The target is a DUF4398 domain-containing protein from Verrucomicrobiota, and the sequence used may be just one domain of it. Its binding site is mostly helical, with small and hydrophobic side chains bordered by charged ones. The binder is a nanobody, numbered sequentially along its chain.

Target sequence: MKHRTAFWLMLALVLSQAMAPLSGNEADDQPHMREAIGHLEAARTAKAPLTSLNAARKELVSAKPNKKGQRKDAIAYVDEAIAYATTGDRAKMQEKITKAISNVKSGIARSK

Starting nanobody: EVQLVESGGGLVQAGGSLRLSCVASGIFDIDNAVAWYRQPPGNERDWVATIYGSVTLLADSVKGRFTVSRDNAKNTLYLQMNSLEPEDTATYYCWDMDRDIWGQGTLVTVSS

The two are predicted to dock like this:
């Protein structure tokens, strides 16, 4: 098998708690979307990103829907990232991860 | 153990068509990310096509000629290959990325 992904120099477990809910802040009514960001960031650097991508997808499916569709769009980008992980095109996979994160952050900001 | 079994390979004239099948023995999760790869003689495996949920991807070299699809009732993944060219000669494999398992391969030979 010759199309294996390149080894990543760091397996940083980035603490997703940086996105922990603000105490008493009603703007952060999306704990599942916050968890999804942690998994998506982990997938960027993971040697085998599928576990982290699947975890992010599970969190997004459990999250409250956004009125403007940010949750739905994030799920679609995660699905594209998973598909690109099969191709060996890690750059495309990471592009879709970035778009998923952007939608998750937008969905958290708009949940007010 | 889950195994993937490819079939449908053979000798075909340039310009011809073949349909490859990949059948999973045991549990085949329709939501798995599954890809077709091919290994030309003396070369490395190259990605050909992917299906994951509603997402399908095709390598540039086969766009417009190949189609990937799934039949859930038969637990089978298909690769429809049209307008075959001698450079499509290869052993074709299916890969379940979620389980990290490969089939045994099916040989396609395209004569000029």
């Amino acid at each position: 098998m010759k199309h294996r992904t390149a080894f990543w120099l760091m397996l940083a477990l980035v603490l997703s708690q940086a996105m922990a809910p603000l105490s008493g802040n009603e703007a952060d009514d999306q704990p599942h979307m916050r968890e999804a960001i942690g998994h998506l960031e982990a997938a960027r650097t993971a040697k085998a990103p599928l576990t982290s991508l699947n975890a992010a997808r599970k969190e997004l499916v459990s999250a409250k829907p956004n009125k403007k569709g940010q949750r739905k769009d994030a799920i679609a980008y995660v699905d594209e990232a998973i598909a690109y992980a099969t191709t060996g095109d890690r750059a495309k996979m990471q592009e879709k991860i970035t778009k998923a994160i952007s939608n998750v952050k937008s969905g958290i900001a708009r949940s007010k | 153990e889950v195994q993937l079994v490819e079939s449908g390979g053979g000798l075909v004239q340039a310009g011809g068509s073949l349909r490859l099948s990949c059948v999973a023995s045991g549990i085949f999760d329709i939501d798995n990310a599954v890809a077709w790869y091919r290994q030309p003689p003396g070369n490395e495996r190259d990605w050909v096509a992917t299906i994951y949920g509603s997402v399908t991807l095709l390598a540039d070299s086969v766009k417009g000629r190949f189609t990937v699809s799934r039949d859930n009732a038969k637990n089978t993944l298909y690769l429809q290959m049209n307008s075959l060219e001698p450079e499509d000669t290869a052993t074709y494999y299916c890969w379940d990325m979620d389980r990290d398992i490969w089939g045994q391969g099916t040989l396609v030979t395209v004569s000029s």

Every structure and effect described here is computed, with the predicted interface judged in a model and nothing measured.

At the start, the nanobody's CDR2 lies along a target helix. Its T50 touches target A83 and T86, hydrogen bonding to the latter, while Y52 meets target D79 and I82, V55 meets D79 and A83, and L57 meets A83 and Y84. In the framework, Y37 hydrogen bonds to the backbone of target T86, and W47 rests on target T87. From CDR3, W95 touches target T86, M97 spans target L50, A85 and T86, and D98 reaches target L50. Each design makes replacements in the running best, initially this starting nanobody.

What happens with T50Y in CDR2 and D98N in CDR3 together? Predicted binding is much weaker. The model cannot place this nanobody confidently, so we cannot see what becomes of the threonine's hydrogen bond to target T86 or the aspartate's contact with target L50. This design alone cannot tell us which replacement is responsible.

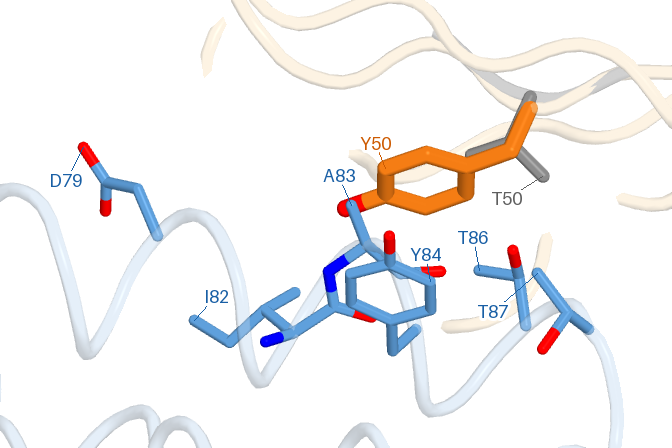
T50Y, overlaid on the earlier design's pose near target A83 and T86, with the old side chain gray, the new one orange and target residues blue. Only one of the repeated predictions is pictured each time, with dashes for its possible hydrogen bonds; only those that persist from model to model count as bonds in the text.

And T50Y on its own? It too is predicted to be very harmful, again leaving no reliable pose, so the tyrosine is enough to account for the previous loss. Threonine sits close against target A83 and T86, and a large aromatic ring probably has no room there.

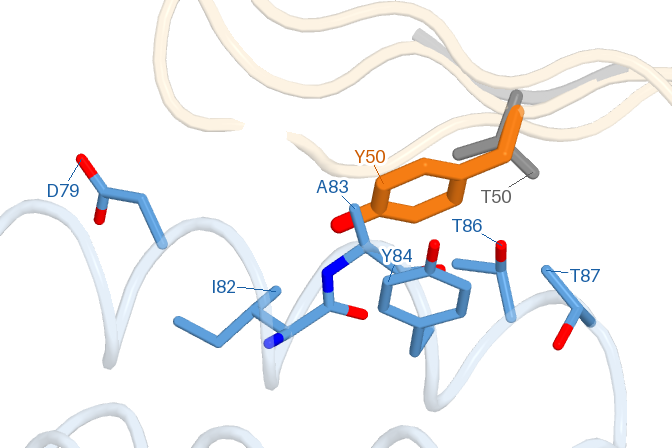
T50Y, overlaid on the earlier design's pose, with target I82, A83, T86 and T87.

How does M97W in CDR3 fare? The predicted loss is large. Methionine lies across target L50, A85 and T86, whereas the tryptophan design finds no dependable placement. A flexible chain can adapt to an uneven surface, and a rigid double ring may simply be too bulky for this one.

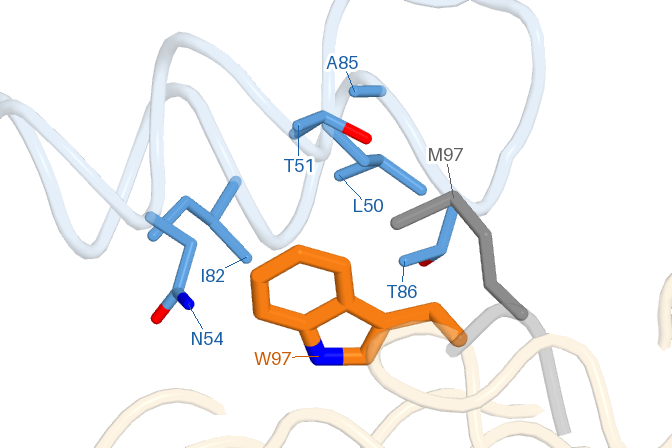
M97W beside target L50, A85 and T86.

What about M97L, a closer match in size? The modelled interaction gets weaker. Leucine touches the same target L50, A85 and T86, so the contacts do not explain the difference. Its branched shape may fit less comfortably than the unbranched methionine.

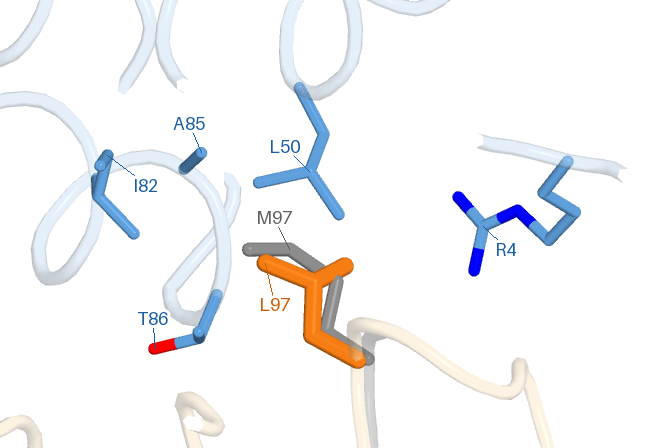
M97L near target L50, A85 and T86, with the old binder overlaid on the new pose.

Suppose we combine L57Y in CDR2 with D98G in CDR3? The pair is predicted to weaken binding greatly, and no trustworthy pose emerges. Tyrosine adds bulk where leucine meets target A83 and Y84, while glycine removes the side chain beside target L50 and makes the loop more flexible. Either could contribute.

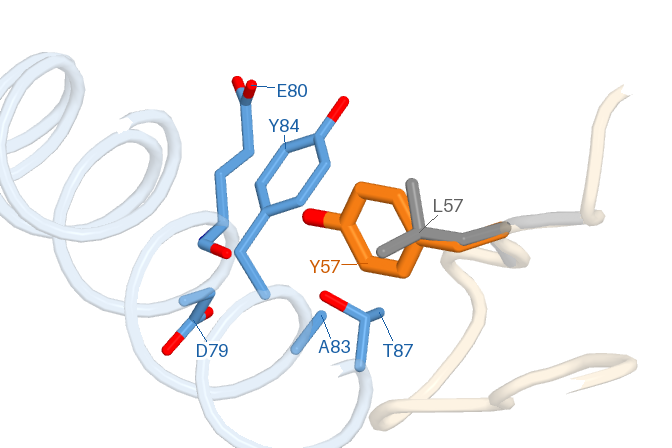
L57Y, overlaid on the earlier design's pose, with target A83, Y84 and T87.

What does D98N do alone? Predicted binding is stronger, and this design becomes the running best. Asparagine touches target L50 just as aspartate does. The shape is nearly the same but the charge is gone, and a neutral amide may be easier to hold beside a hydrophobic leucine.

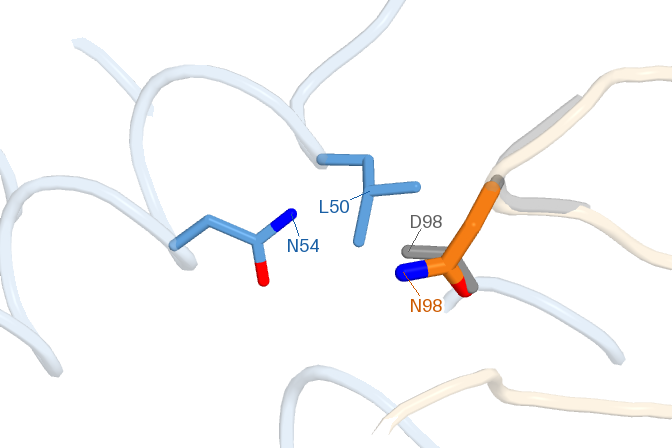
D98N with target L50 and N54.

With N98 carried forward, what is the effect of M97Q? It is predicted to be very harmful. Glutamine still reaches target L50 and T86 but loses methionine's contact with A85. The two side chains are similar in length, which suggests that a polar amide is poorly suited to this largely nonpolar patch.

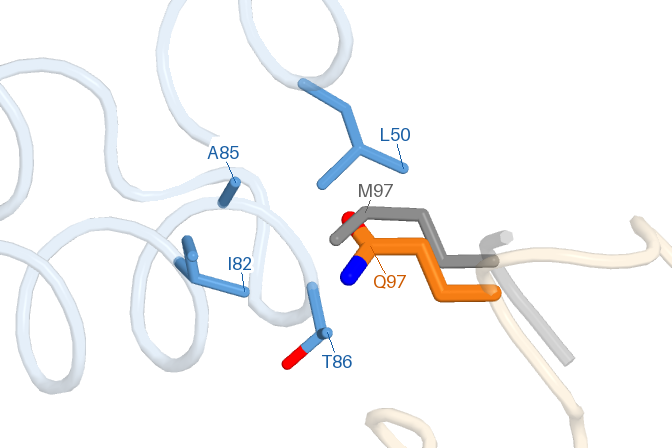
M97Q among target L50, I82, A85 and T86.

What comes of I30D in CDR1 together with M97A? There is a predicted gain, and both replacements enter the running best. Nanobody position 30 has no consistent contact with the target as either residue. Alanine at 97 only grazes target L50 and T86, and the nanobody's N98 loses its contact with target L50 too.

So the contacts shrink and do not explain the gain. A small side chain may let the rest of the interface settle, or aspartate may suit a position away from the target better than isoleucine. Neither replacement can take the credit alone.

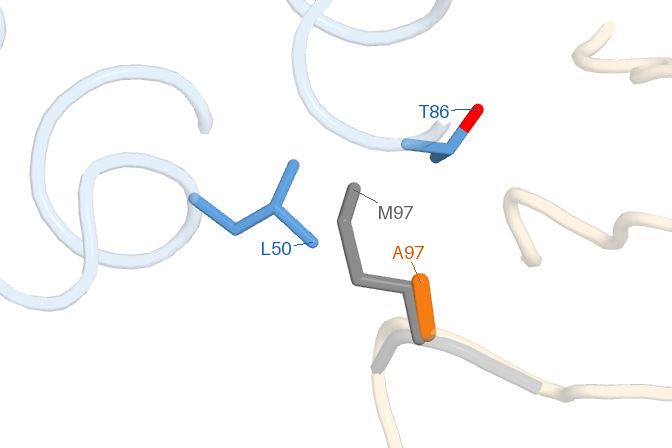
M97A near target L50 and T86, with the old binder overlaid on the new pose.

Now what if CDR2 takes G53R? The modelled interaction gets stronger, making this the running best. Glycine has no lasting target contact, whereas arginine lies against target R57, and the nanobody's V55 gains a contact with target E80. Two positive charges close together would ordinarily repel, but arginines can stack their flat ends, and acidic target D79 is nearby. The added packing may outweigh the repulsion.

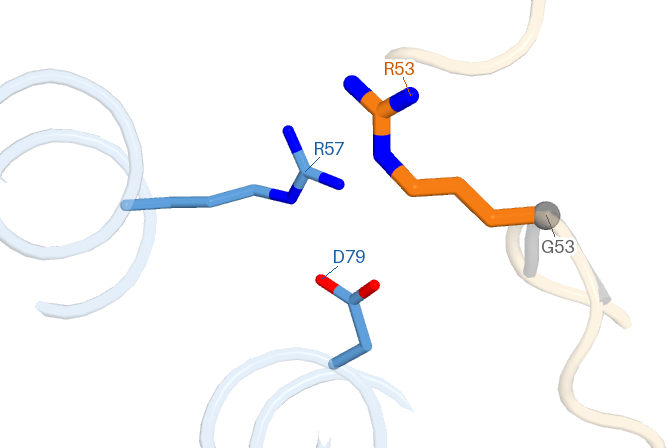
G53R with target R57 and D79.

How about A35I in CDR1? This is predicted to weaken binding. Alanine only brushes target T86, and isoleucine presses properly against it, but the nanobody's T50 loses its own packing on that residue. The larger side chain seems to compete with its neighbour, so the new contact comes at the cost of an established one.

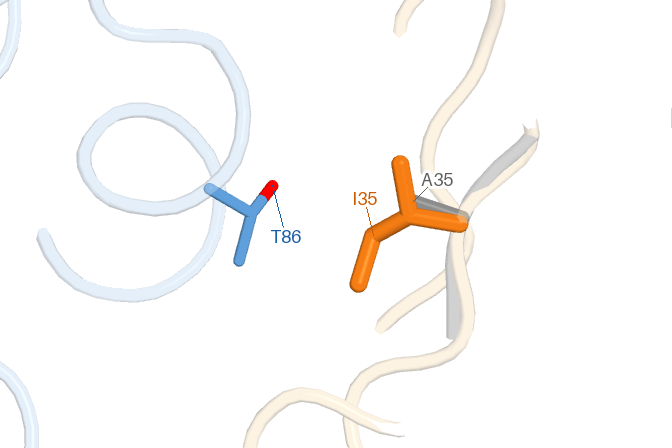
A35I beside target T86, with the old binder overlaid on the new pose.

Where do Y52E in CDR2 and A97I in CDR3 lead? They bring a large predicted loss, with no convincing pose. Glutamate puts a negative charge where tyrosine lies on acidic target D79 and hydrophobic I82. Isoleucine adds branched bulk near target L50 and T86. Both are plausible causes, and this design does not separate them.

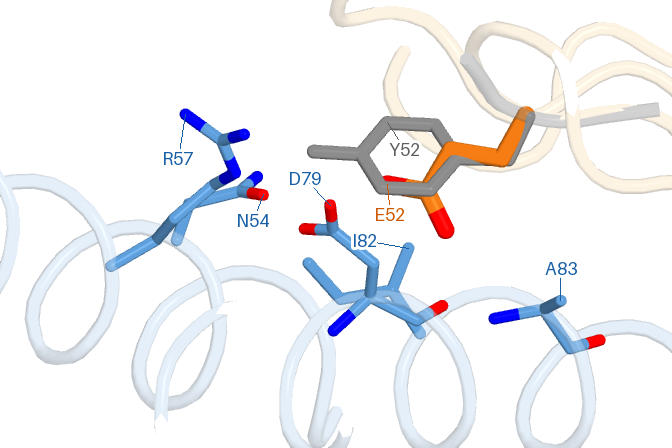
Y52E, overlaid on the earlier design's pose, with target R57, D79 and I82.

What does L57N do to the interface? Predicted binding is far weaker. The nanobody's leucine sits firmly on target A83 and Y84, while asparagine hardly reaches them. The likely cost is the loss of hydrophobic cover over a methyl group and an aromatic ring, which a polar amide cannot supply.

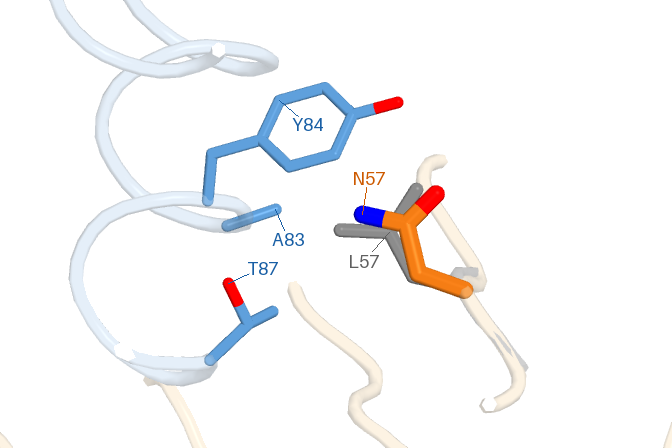
L57N facing target A83, Y84 and T87.

And if CDR2 carries both Y52I and V55R? The modelled interaction gets much weaker. Isoleucine keeps the contacts with target D79 and I82. Arginine at 55 forms a salt bridge with target E80 but gives up valine's contacts with D79 and A83, and the nanobody's R53 gains a salt bridge with target D79.

Salt bridges at an exposed surface compete with water, and these apparently cannot make up for losing the aromatic ring, the valine's close fit, or both.

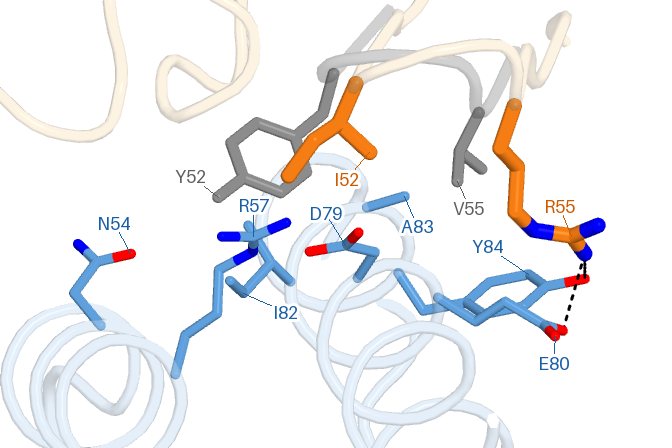
Y52I and V55R with target D79, E80, I82 and A83.

Returning to CDR3, what is the result of A97Q? It is predicted to be harmful. Glutamine extends to target L50, A85 and T86 and hydrogen bonds to the backbone of target I82, far more than alanine does. The contacts alone would suggest a gain. Yet glutamine has now trailed both methionine and alanine, perhaps because taking its amide out of water costs more than the contacts return.

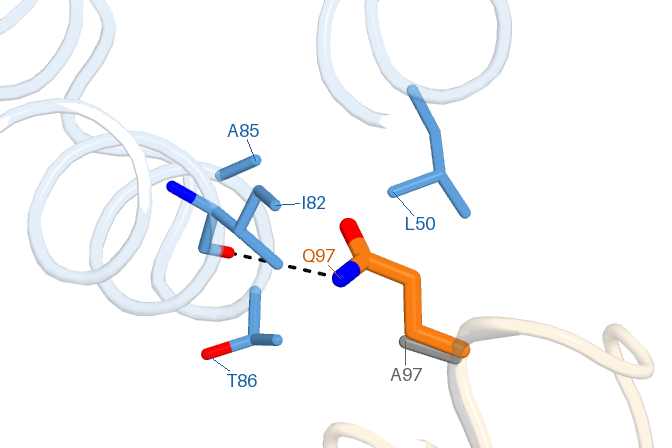
A97Q near target L50, I82, A85 and T86, with the old binder overlaid on the new pose.

What follows from Y52F with R53K? Predicted binding is about the same, and the running best stands. Phenylalanine keeps the contacts with target D79 and I82, suggesting that tyrosine's hydroxyl is dispensable. Lysine stays against the like-charged target R57 and also touches D79. Unless the two effects cancel, an arginine stack is not essential either.

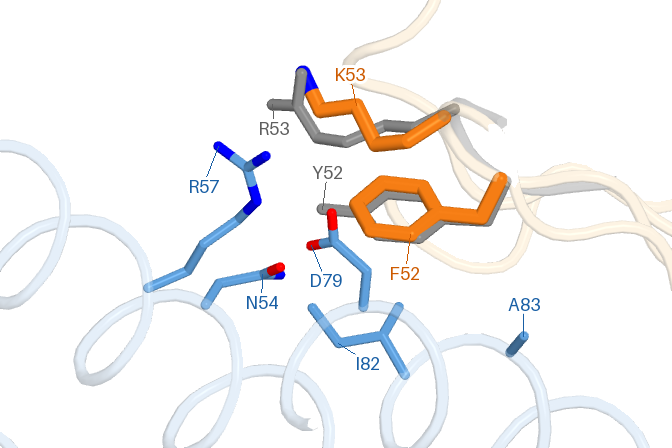
Y52F and R53K with target R57, D79 and I82.

What does T50S change? It is predicted to be harmless, though it brings no gain and is not kept. Serine retains the hydrogen bond to target T86 but loses threonine's packing on A83 and T86, while the nanobody's Y52 picks up contact with target A83. Taken with the tyrosine result, this points to a small hydroxyl-bearing side chain at nanobody position 50.

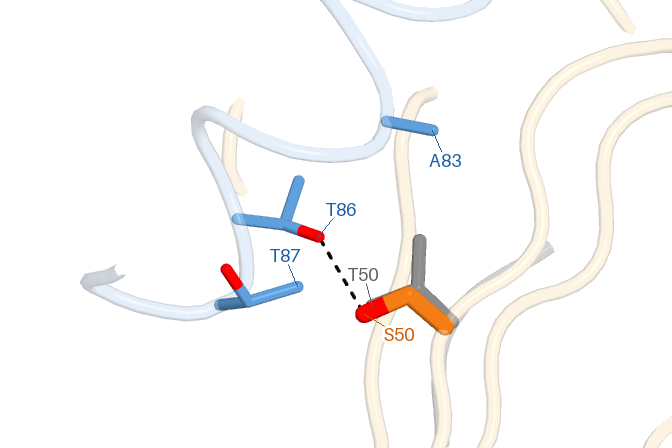
T50S beside target A83, T86 and T87.

How does L57I compare? The modelled interaction is essentially unchanged, so leucine stays. Isoleucine covers the same target A83 and Y84. Set beside asparagine, it suggests that this position needs a medium-sized hydrophobic side chain, with some freedom in where it branches.

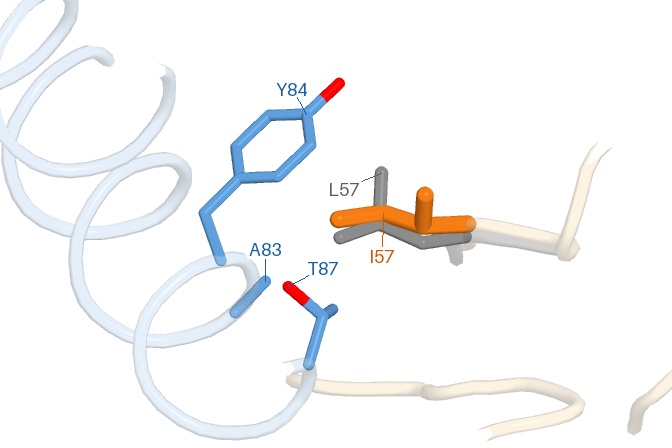
L57I facing target A83, Y84 and T87.

What happens when V55E accompanies L57Y? Together they are predicted to weaken binding sharply. Glutamate loses valine's hold on target D79, E80 and A83, plausibly repelled by the two acids. Tyrosine at 57 keeps target A83 but loses Y84. Elsewhere in the nanobody, Y52 gains a hydrogen bond to target D79 and T50 loses contact with target A83. The disturbance spreads across CDR2 and cannot be assigned to one replacement.

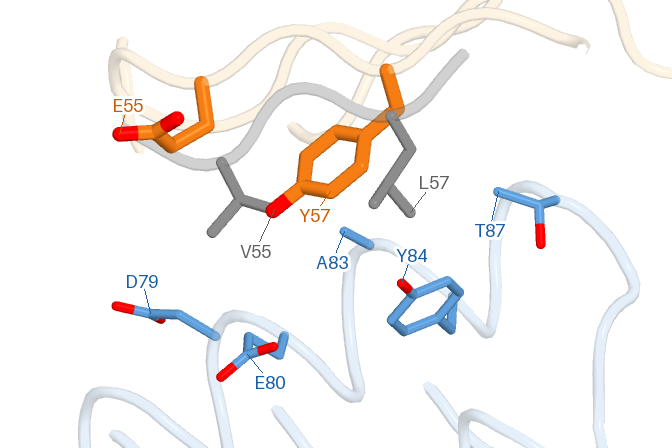
V55E and L57Y with target D79, E80, A83 and Y84.

What about Y52M paired with R53K? The predicted loss is large. Methionine touches target R57, D79 and I82, while lysine remains near the positive charge of target R57 without packing on it. The nanobody's D31 gains a salt bridge to that arginine. Since the same lysine is tolerated alongside phenylalanine, the difference points to methionine at 52, probably because it lacks a flat, rigid ring.

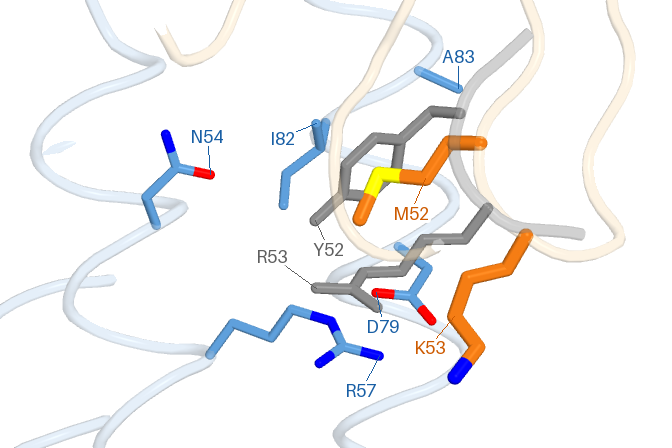
Y52M and R53K with target N54, R57, D79 and I82.

The best design overall carries I30D, G53R, M97A and D98N. Its predicted binding is much stronger than that of the starting nanobody, and its interface is modelled with confidence.

Final nanobody: EVQLVESGGGLVQAGGSLRLSCVASGIFDDDNAVAWYRQPPGNERDWVATIYRSVTLLADSVKGRFTVSRDNAKNTLYLQMNSLEPEDTATYYCWDANRDIWGQGTLVTVSS

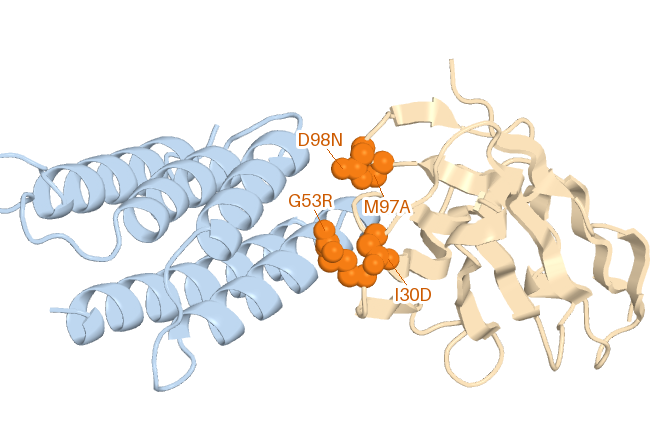
The whole final complex, with the target pale blue, the binder pale orange and the side chains that differ from the start as orange spheres.

So what does this target want from a binder? The predictions favor a close fit along the helix from target D79 to T87, carried mainly by CDR2. On the nanobody, that means a small hydroxyl side chain at 50 to hydrogen bond with target T86, an aromatic ring at 52 over target D79 and I82, and leucine or isoleucine at 57 on target A83 and Y84. They favor a long basic side chain at 53 beside target R57, and keeping the compact valine at 55, although its charged alternatives appear only in pairs. The nanobody's Y37, W47 and W95 hold target T86 and T87 in the final model, but are never varied.

In CDR3, the predictions favor neutral asparagine over aspartate at nanobody position 98, and alanine at 97, which arrives together with aspartate at 30. They disfavor bulk at nanobody positions 35 and 50, tryptophan, leucine or glutamine at 97, and a polar amide at 57. Above all, they warn against trading a snug existing fit for an extra hydrogen bond or salt bridge.